Editing a nanobody against a PqqA binding protein

The target is the PqqA binding protein from Pseudomonadota: MGEPRRVAFDHSVPLSIAKYFRFQWEPAQNCHVLLYPEGMVKLPGSAGEIMKRVDGTKSLDSIVEALQSAFPEAPDLRADVVDFLEVAHGNGWIRPANAQ

The starting binder is a nanobody, numbered sequentially along its chain: EVQLVESGGGVVQPGGSLRLSCAASGFTFSDYAMSWVRQAPGKGPEWVSSIMPRGGFKYYADSVKGRFTISRDNSKNTLYLQMNSLRPEDTALYYCAREVFFPLSDWGKSSQGTLVTVSS

Predicted complex (target, then binder):
């Protein structure tokens, strides 16, 4: 079983969290999580902040703009956001709009 | 196996500075987001700051914003926390953590932390 890999997608299309998962804050874990029938994925810290903006209306480019506005102390965040969202896509956590 | 070793703590007066280090081994450091967490005596763990793998996306708890700076050197497998304008309420055991997306039974073997004491 291989490690999760980055899988590219069109950065201009809206992104949503895949229907298999429920995204929420989990007090017991002190972080956001993706819940699914057999367990959970922890989304600590910055991963949780990125996923909060994956709401079905924003592209990757729009998510980066929203994060730059919310975190002015991190002006160079784009590459990290791209890498994370490609991992999320490869794991099936997010779904680009054109993937039906 | 995953190991994280913190250093750089000590006793400092209010308004002073310290720089913490976290040496990582047993995993590909540059693939993982990292965080600093602190635990004051008699209290639960408190998240302090996080930094993503490339070092571009970083952010801070409101209580430390403007005073603390997180950074990383992926060529040295080392995470840093520069702490300025220290206050007595910053007194705590500080430890670093690898941020993981999947449940793991063991996220680190010997996280001893490094003690920071701020007192006049």
């Amino acid at each position: 079983m291989g490690e999760p890999r980055r899988v590219a997608f069109d950065h201009s299309v809206p992104l949503s969290i895949a229907k298999y998962f429920r995204f929420q804050w989990e007090p017991a874990q002190n972080c956001h999580v993706l819940l699914y029938p057999e367990g959970m994925v922890k989304l600590p810290g910055s991963a949780g902040e990125i996923m909060k903006r994956v709401d079905g209306t924003k592209s990757l480019d729009s998510i980066v703009e929203a994060l730059q506005s919310a975190f002015p102390e991190a002006p160079d965040l784009r590459a990290d956001v791209v890498d994370f969202l490609e991992v999320a896509h490869g794991n099936g956590w997010i779904r680009p709009a054109n993937a039906q | 196996e995953v190991q994280l070793v913190e250093s750089g703590g000590g006793v400092v007066q209010p308004g002073g500075s310290l720089r913490l280090s976290c040496a990582a081994s047993g995993f590909t450091f540059s693939d993982y987001a990292m965080s600093w967490v602190r635990q004051a005596p008699g209290k639960g763990p408190e998240w302090v700051s996080s930094i993503m793998p490339r070092g571009g996306f970083k952010y801070y708890a409101d209580s430390v914003k403007g005073r603390f700076t997180i950074s990383r050197d992926n060529s040295k497998n080392t995470l840093y926390l520069q702490m300025n304008s220290l206050r007595p309420e910053d007194t705590a055991l500080y430890y670093c953590a690898r941020e993981v997306f999947f449940p793991l039974s063991d996220w680190g073997k010997s996280s001893q932390g490094t003690l920071v004491t701020v007192s006049s």

Every structure and outcome here comes from prediction rather than measurement.

The first variant is Glu99Val/Phe101Tyr. In the starting design, our initial reference, binder Glu99 rests against target Pro44, while binder Phe101 pairs backbones with target Lys42 and contacts Leu43, Pro44, Ala47, Phe84 and Trp93. As long as both edits are included, the binder is predicted to outbind the reference. Val99 only grazes Pro44, and Tyr101 keeps the old ring's contacts. Shedding a charge beside a nonpolar patch may help, but this comparison cannot divide the credit. Both edits carry forward into the new reference.

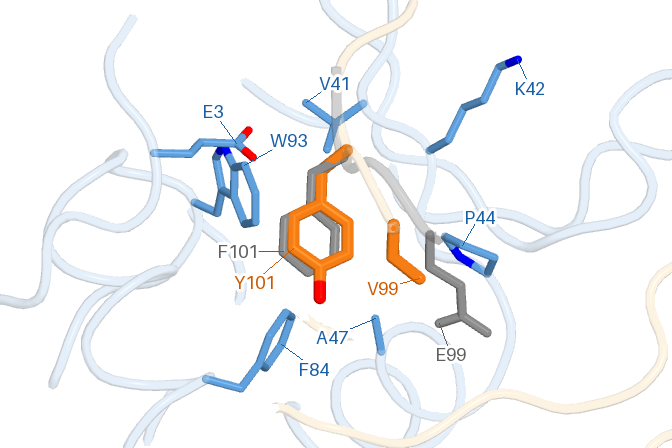
Glu99Val/Phe101Tyr, with old side chains gray, new ones orange, and target residues including Pro44, Phe84 and Trp93 blue. In every panel, a dashed line is a polar contact in that particular model; the text counts only contacts that most of the models share.

Asp31Leu/Tyr101Glu changes an aspartate lying against target Pro4 and the tyrosine beside target Phe84 and Trp93. Predicted affinity for this pair is compromised, so the reference stays. Binder Leu31 touches target Glu3 and Pro4, but Glu101 merely brushes target Val41 and Lys42. A carboxylate probably makes a poor substitute for a ring on this hydrophobic patch, though Leu31 may contribute.

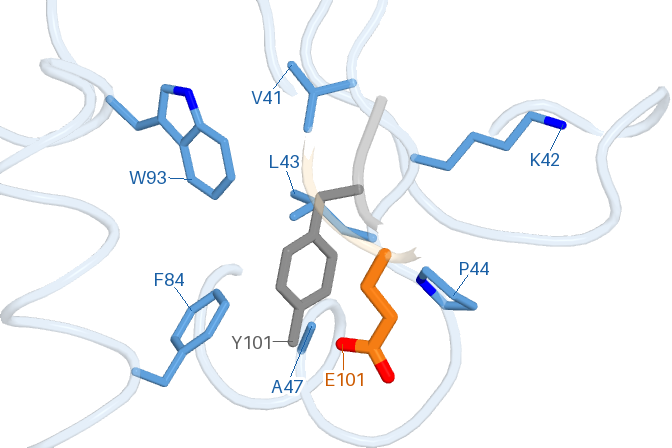
Tyr101Glu with target Lys42, Pro44, Phe84 and Trp93.

In Tyr32Asn/Arg54Tyr, the old tyrosine skims target Glu3 and Pro4. The old arginine contacts target Ala79, Asp80 and Asp83, forming a salt bridge with Asp83 despite the nearby positive charge of target Arg6. Introducing these edits is expected to lower binding sharply, and both are dropped. The binder cannot be placed reliably, so losing the salt bridge is only a plausible cause.

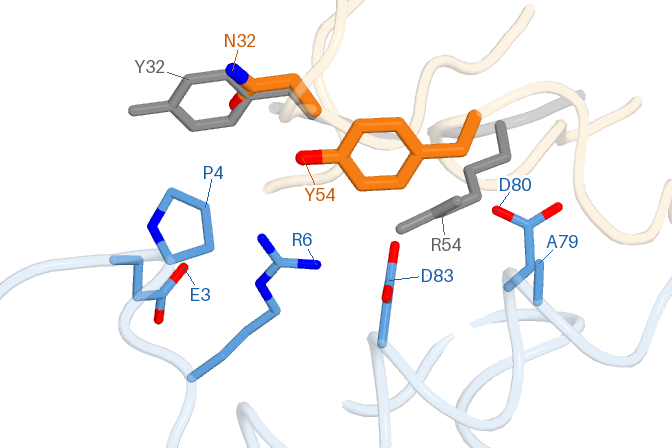
Tyr32Asn/Arg54Tyr laid onto the reference pose, with target Glu3, Pro4, Asp80 and Asp83.

Gly56Met adds a side chain where the binder's backbone hydrogen-bonds to target Asp80. With this edit included, the binder is predicted to fall far below the reference. No dependable complex emerges. Glycine fits tight spaces and permits unusual backbone angles, and this loop may need either property to reach Asp80.

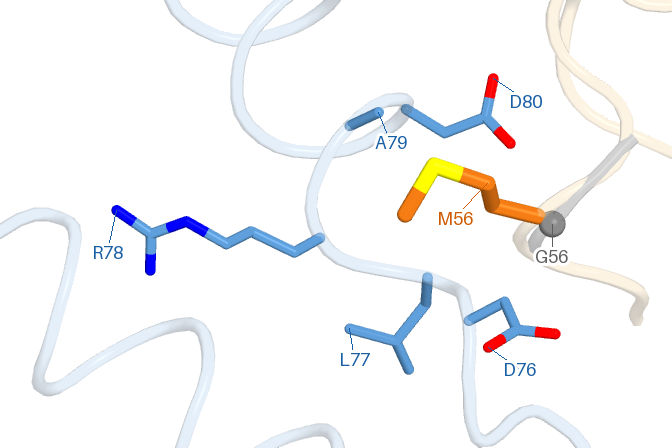
Gly56Met laid onto the reference pose, beside target Asp76 through Asp80.

Tyr101Gln puts an amide in place of the ring contacting target Pro44, Ala47, Phe84 and Trp93. Its predicted affinity is severely compromised, and Tyr101 stays. The bound arrangement is uncertain, but a flexible polar chain probably cannot cover this patch as tyrosine does, even without a charge.

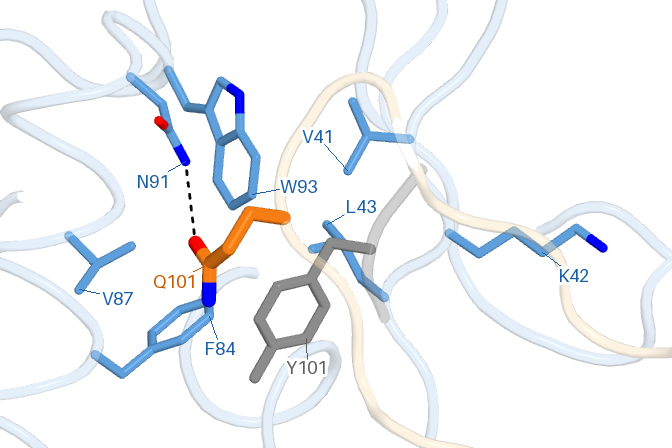
Tyr101Gln with target Lys42, Phe84 and Trp93.

Met52Leu alters a residue touching target Ser46, Ile50, Asp80 and Phe84. Introducing it is expected to lower binding, so methionine remains. Binder Leu52 keeps Ser46 and Asp80 but loses Ile50 and Phe84. Both side chains are hydrophobic, which suggests that methionine's longer, unbranched reach is what matters.

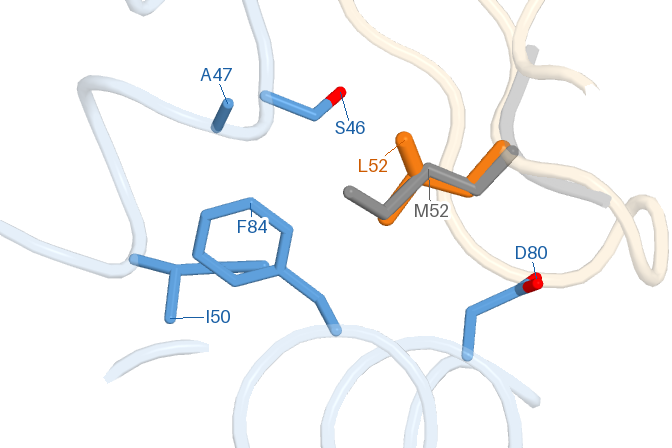
Met52Leu with target Ser46, Ile50, Asp80 and Phe84.

Pro53Arg/Arg54Val replaces a proline in light contact with target Asp80 and the arginine paired with target Asp83. As long as it carries these edits, the binder is predicted to underperform the reference greatly. Its placement is unresolved. An arginine one position earlier apparently does not compensate, although removing proline could also reshape the loop.

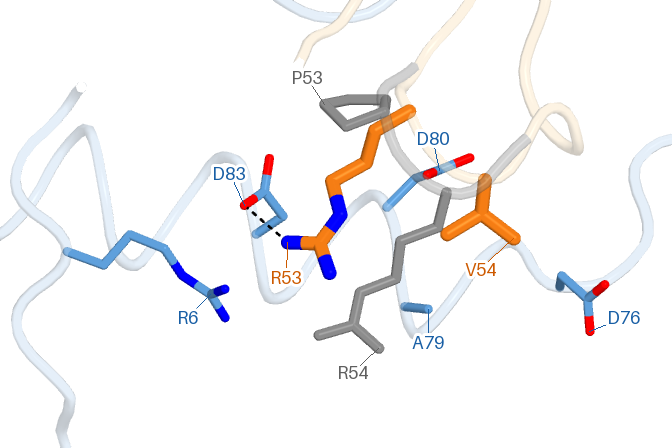
Pro53Arg/Arg54Val with target Ala79, Asp80 and Asp83.

Tyr32Leu/Tyr101Asp exchanges the tyrosine grazing target Glu3 and Pro4 and the one on the target's Phe84 and Trp93 patch. Modelled affinity is heavily compromised, and neither edit is kept. There are no trustworthy new contacts to inspect, but a short acid on a nonpolar surface is a likely liability, consistent with the earlier glutamate.

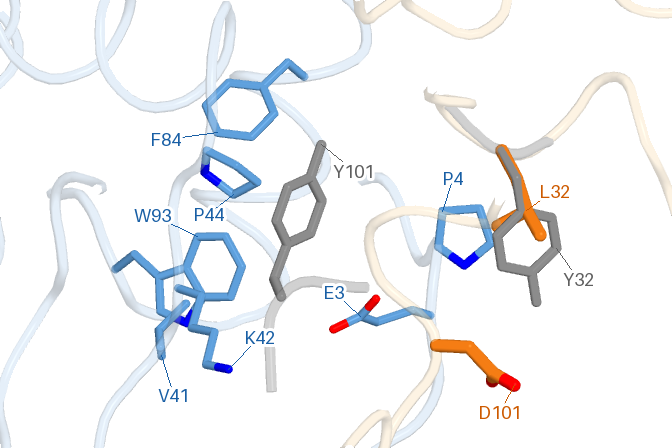
Tyr32Leu/Tyr101Asp laid onto the reference pose, with target Glu3, Pro4, Phe84 and Trp93.

Tyr101Phe removes just the hydroxyl from the ring against target Phe84 and Trp93, restoring the starting residue while retaining binder Val99. Introducing it is predicted to lower binding greatly, so tyrosine stays. No convincing binding geometry is found. This isolates the hydroxyl as important when Val99 is present, but the contacts do not explain why, since the starting phenylalanine had the same partners as tyrosine.

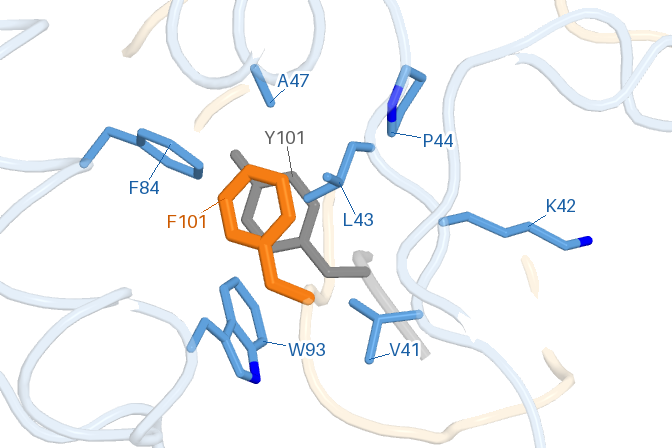
Tyr101Phe with target Pro44, Ala47, Phe84 and Trp93.

Gly55Arg/Phe57Leu changes two residues whose backbones hydrogen-bond to target Asp80. The phenylalanine also nestles among target Ser46, Ile50, Leu67, Phe71, Leu77 and Val81. With both edits included, the binder is expected to trail the reference by a wide margin. The prediction settles on no clear complex. Leucine may underfill the pocket, arginine may distort the loop, or both.

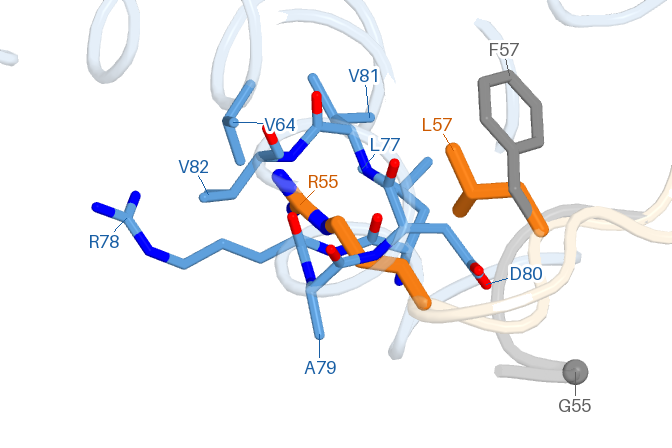
Gly55Arg/Phe57Leu laid onto the reference pose, with target Leu77, Asp80 and Val81.

Arg54Lys/Gly108Asp edits the arginine bridging to target Asp83 and a glycine with no consistent target contact. Predicted affinity is severely compromised, and the reference stands. Binder Lys54 keeps the same neighbors but lacks the salt bridge, while Asp108 finds no steady partner. Elsewhere, binder Asp31 gains a salt bridge to target Arg6, and binder Tyr101 loses its backbone bond to target Lys42. Arginine's reach and forked tip may matter beyond its charge, though the edits are not separated.

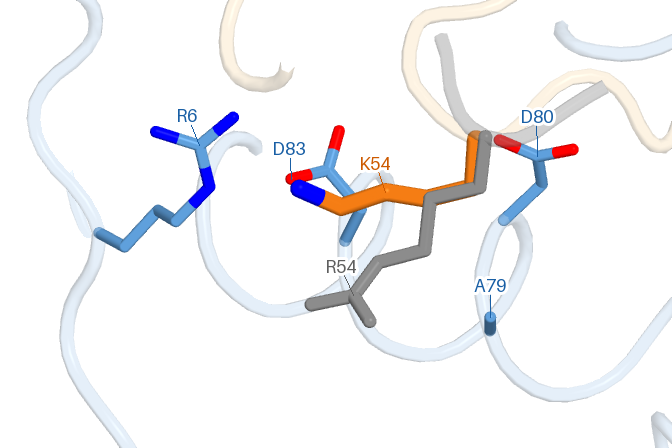
Arg54Lys with target Arg6, Ala79, Asp80 and Asp83.

Met52His/Tyr59Asn replaces the methionine reaching target Ile50 and Phe84, and a tyrosine that lies against target Gly45 and Phe71 and hydrogen-bonds to Glu49. Introducing the pair is expected to lower binding steeply, so it is set aside. The new contacts cannot be assigned with confidence. Both edits trade nonpolar surface for polar groups, which may weaken packing.

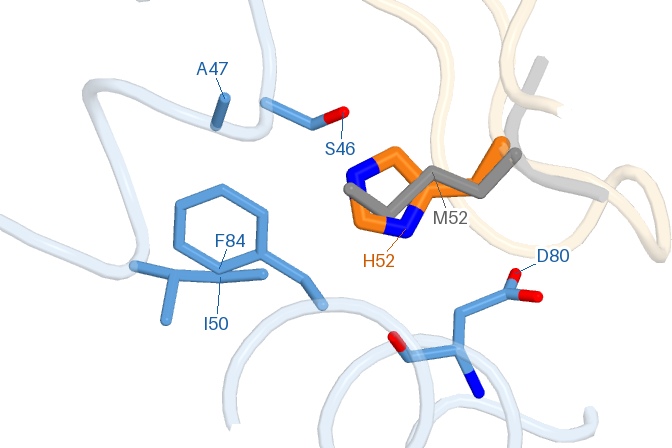
Met52His with target Ser46, Ile50 and Phe84.

Met52Tyr/Phe57Tyr enlarges two side chains that both touch target Ser46, Ile50 and Asp80. As long as these edits are present, the binder is predicted to do far worse than the reference. It has no well-defined position on the target. Crowding or a buried hydroxyl could be responsible, at either site.

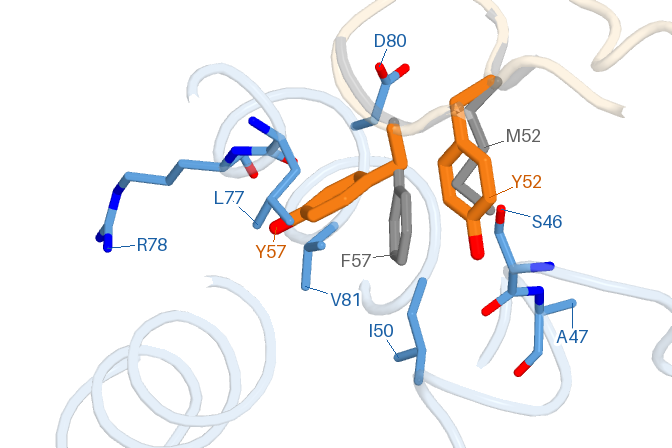
Met52Tyr/Phe57Tyr laid onto the reference pose, with target Ser46, Ile50, Leu77 and Asp80.

Tyr59Lys/Phe102Asp changes the tyrosine bonded to target Glu49 and a phenylalanine touching target Met1, Val41 and Trp93. Predicted affinity is essentially unaltered, and the reference is retained. Binder Lys59 forms a salt bridge with Glu49 but leaves target Phe71, while Asp102 keeps only Met1. Binder Met52 and Pro103 gain some packing, and Arg54 and Phe57 lose some. Gains may offset losses, or these two positions may simply be tolerant.

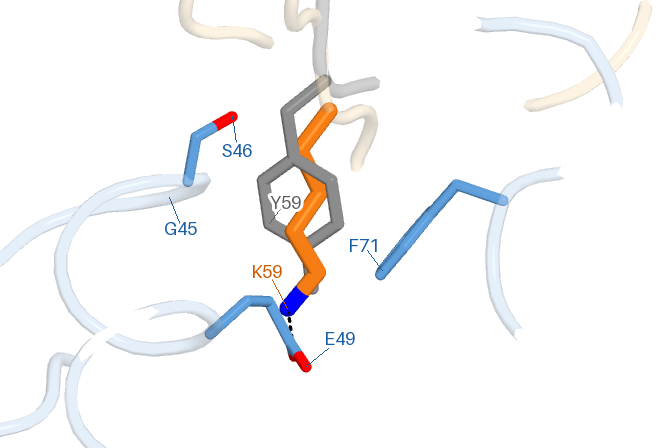
Tyr59Lys with target Gly45, Ser46, Glu49 and Phe71.

Tyr59Ile puts a branched hydrocarbon in place of the ring contacting target Gly45, Glu49 and Phe71. Introducing it is predicted to raise binding, and this variant becomes the reference. Binder Ile59 keeps Gly45 and Phe71 while giving up Glu49. Compact nonpolar packing may be worth more here than a hydrogen bond that must compete with water.

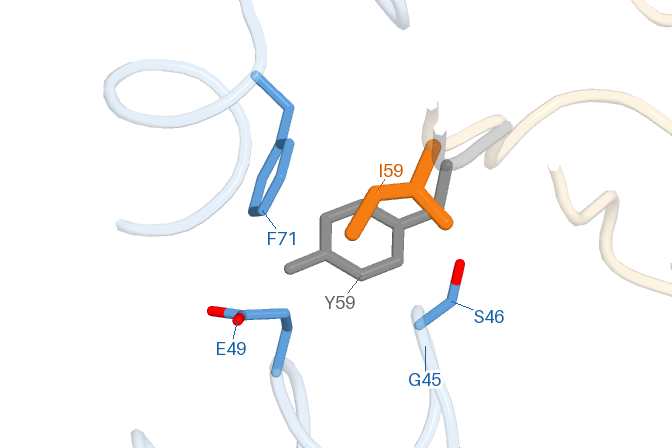
Tyr59Ile with target Gly45, Ser46, Glu49 and Phe71.

Tyr101Pro replaces the tyrosine that, in the new reference, contacts target Pro44, Ala47, Phe84 and Trp93. With this edit included, the binder is expected to underperform the reference. Binder Pro101 only skims target Val41, Lys42 and Trp93, while binder Phe102 trades target Val41 for Val87. Proline is probably too small to cover the patch.

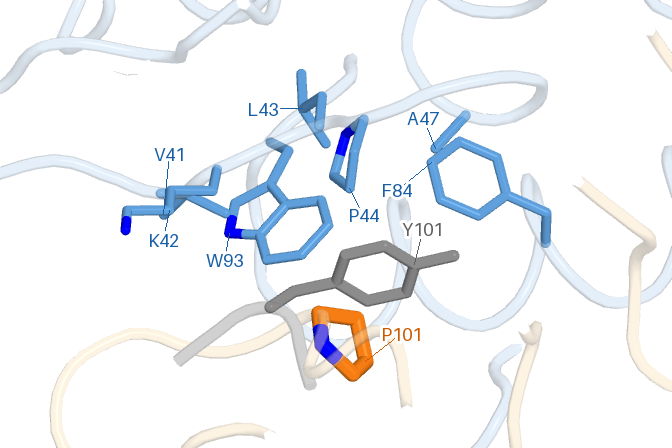
Tyr101Pro with target Pro44, Ala47, Phe84 and Trp93.

Arg54Asn/Pro103Ala changes the arginine paired with target Asp83 and a proline that just reaches target Met40. Computed affinity is greatly compromised, and neither edit carries forward. The structure is too uncertain to read. A neutral asparagine cannot form the salt bridge, a likely cost, though alanine may also loosen its own loop.

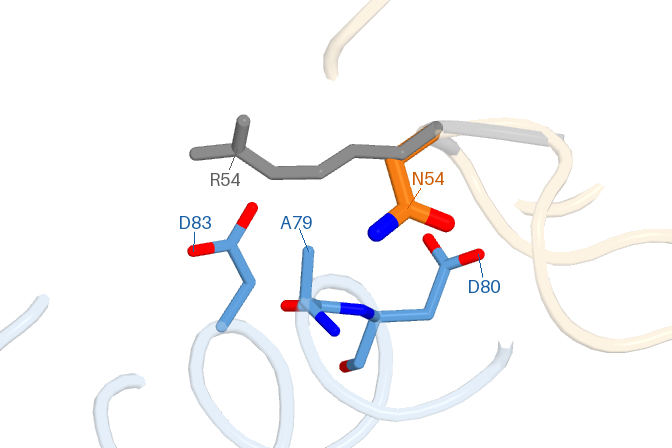
Arg54Asn laid onto the reference pose, with target Ala79, Asp80 and Asp83.

Phe57Tyr adds a hydroxyl to the ring surrounded by target Ile50, Leu67, Phe71, Leu77 and Val81. Introducing it is predicted to lower binding drastically, so phenylalanine stays. No reliable complex results, but this single edit suggests that the pocket lacks either room or a hydrogen-bond partner for the hydroxyl.

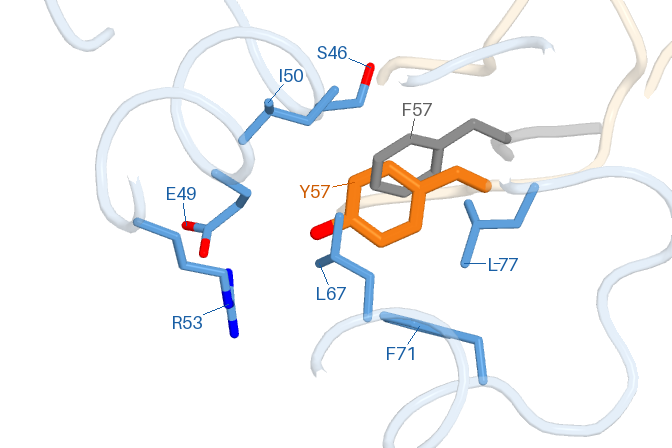
Phe57Tyr with target Ile50, Leu67, Phe71 and Leu77.

The best design overall carries Tyr59Ile/Glu99Val/Phe101Tyr. It is predicted to bind better than the start, with moderate confidence in its modelled interface. Its sequence is: EVQLVESGGGVVQPGGSLRLSCAASGFTFSDYAMSWVRQAPGKGPEWVSSIMPRGGFKIYADSVKGRFTISRDNSKNTLYLQMNSLRPEDTALYYCARVVYFPLSDWGKSSQGTLVTVSS

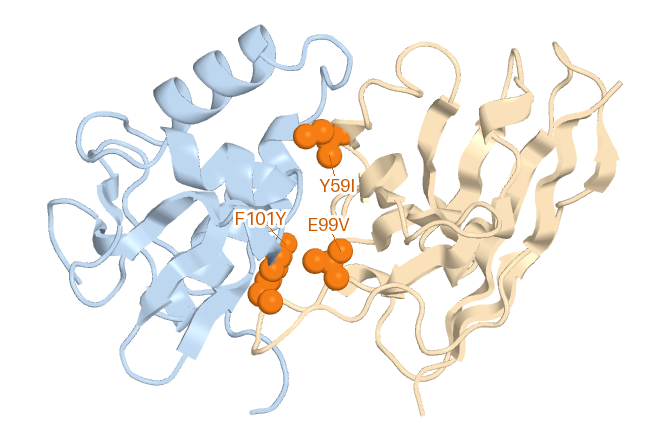
The whole final complex, with the target pale blue, the binder pale orange, and side chains that differ from the start as orange spheres.

The predictions favor a binder that covers this target's hydrophobic surfaces while engaging its acidic helix. Binder Phe57 fills the pocket around target Ile50, Leu67 and Phe71, and Met52 reaches target Ile50 and Phe84. Binder Tyr101 covers target Pro44, Ala47, Phe84 and Trp93, with Val99 alongside. The backbone of binder residues 54 to 57 hydrogen-bonds to target Asp80, and Arg54 pairs with target Asp83. Isoleucine is preferred to tyrosine at binder position 59, while position 102 appears more forgiving.

The predictions disfavor leucine at binder position 52, a bulky side chain at 56, a hydroxyl on the ring at 57, and every replacement tried for Tyr101, even phenylalanine once Val99 is present. They also favor keeping binder Arg54 and Gly55, with less certainty, because those residues change only alongside other edits.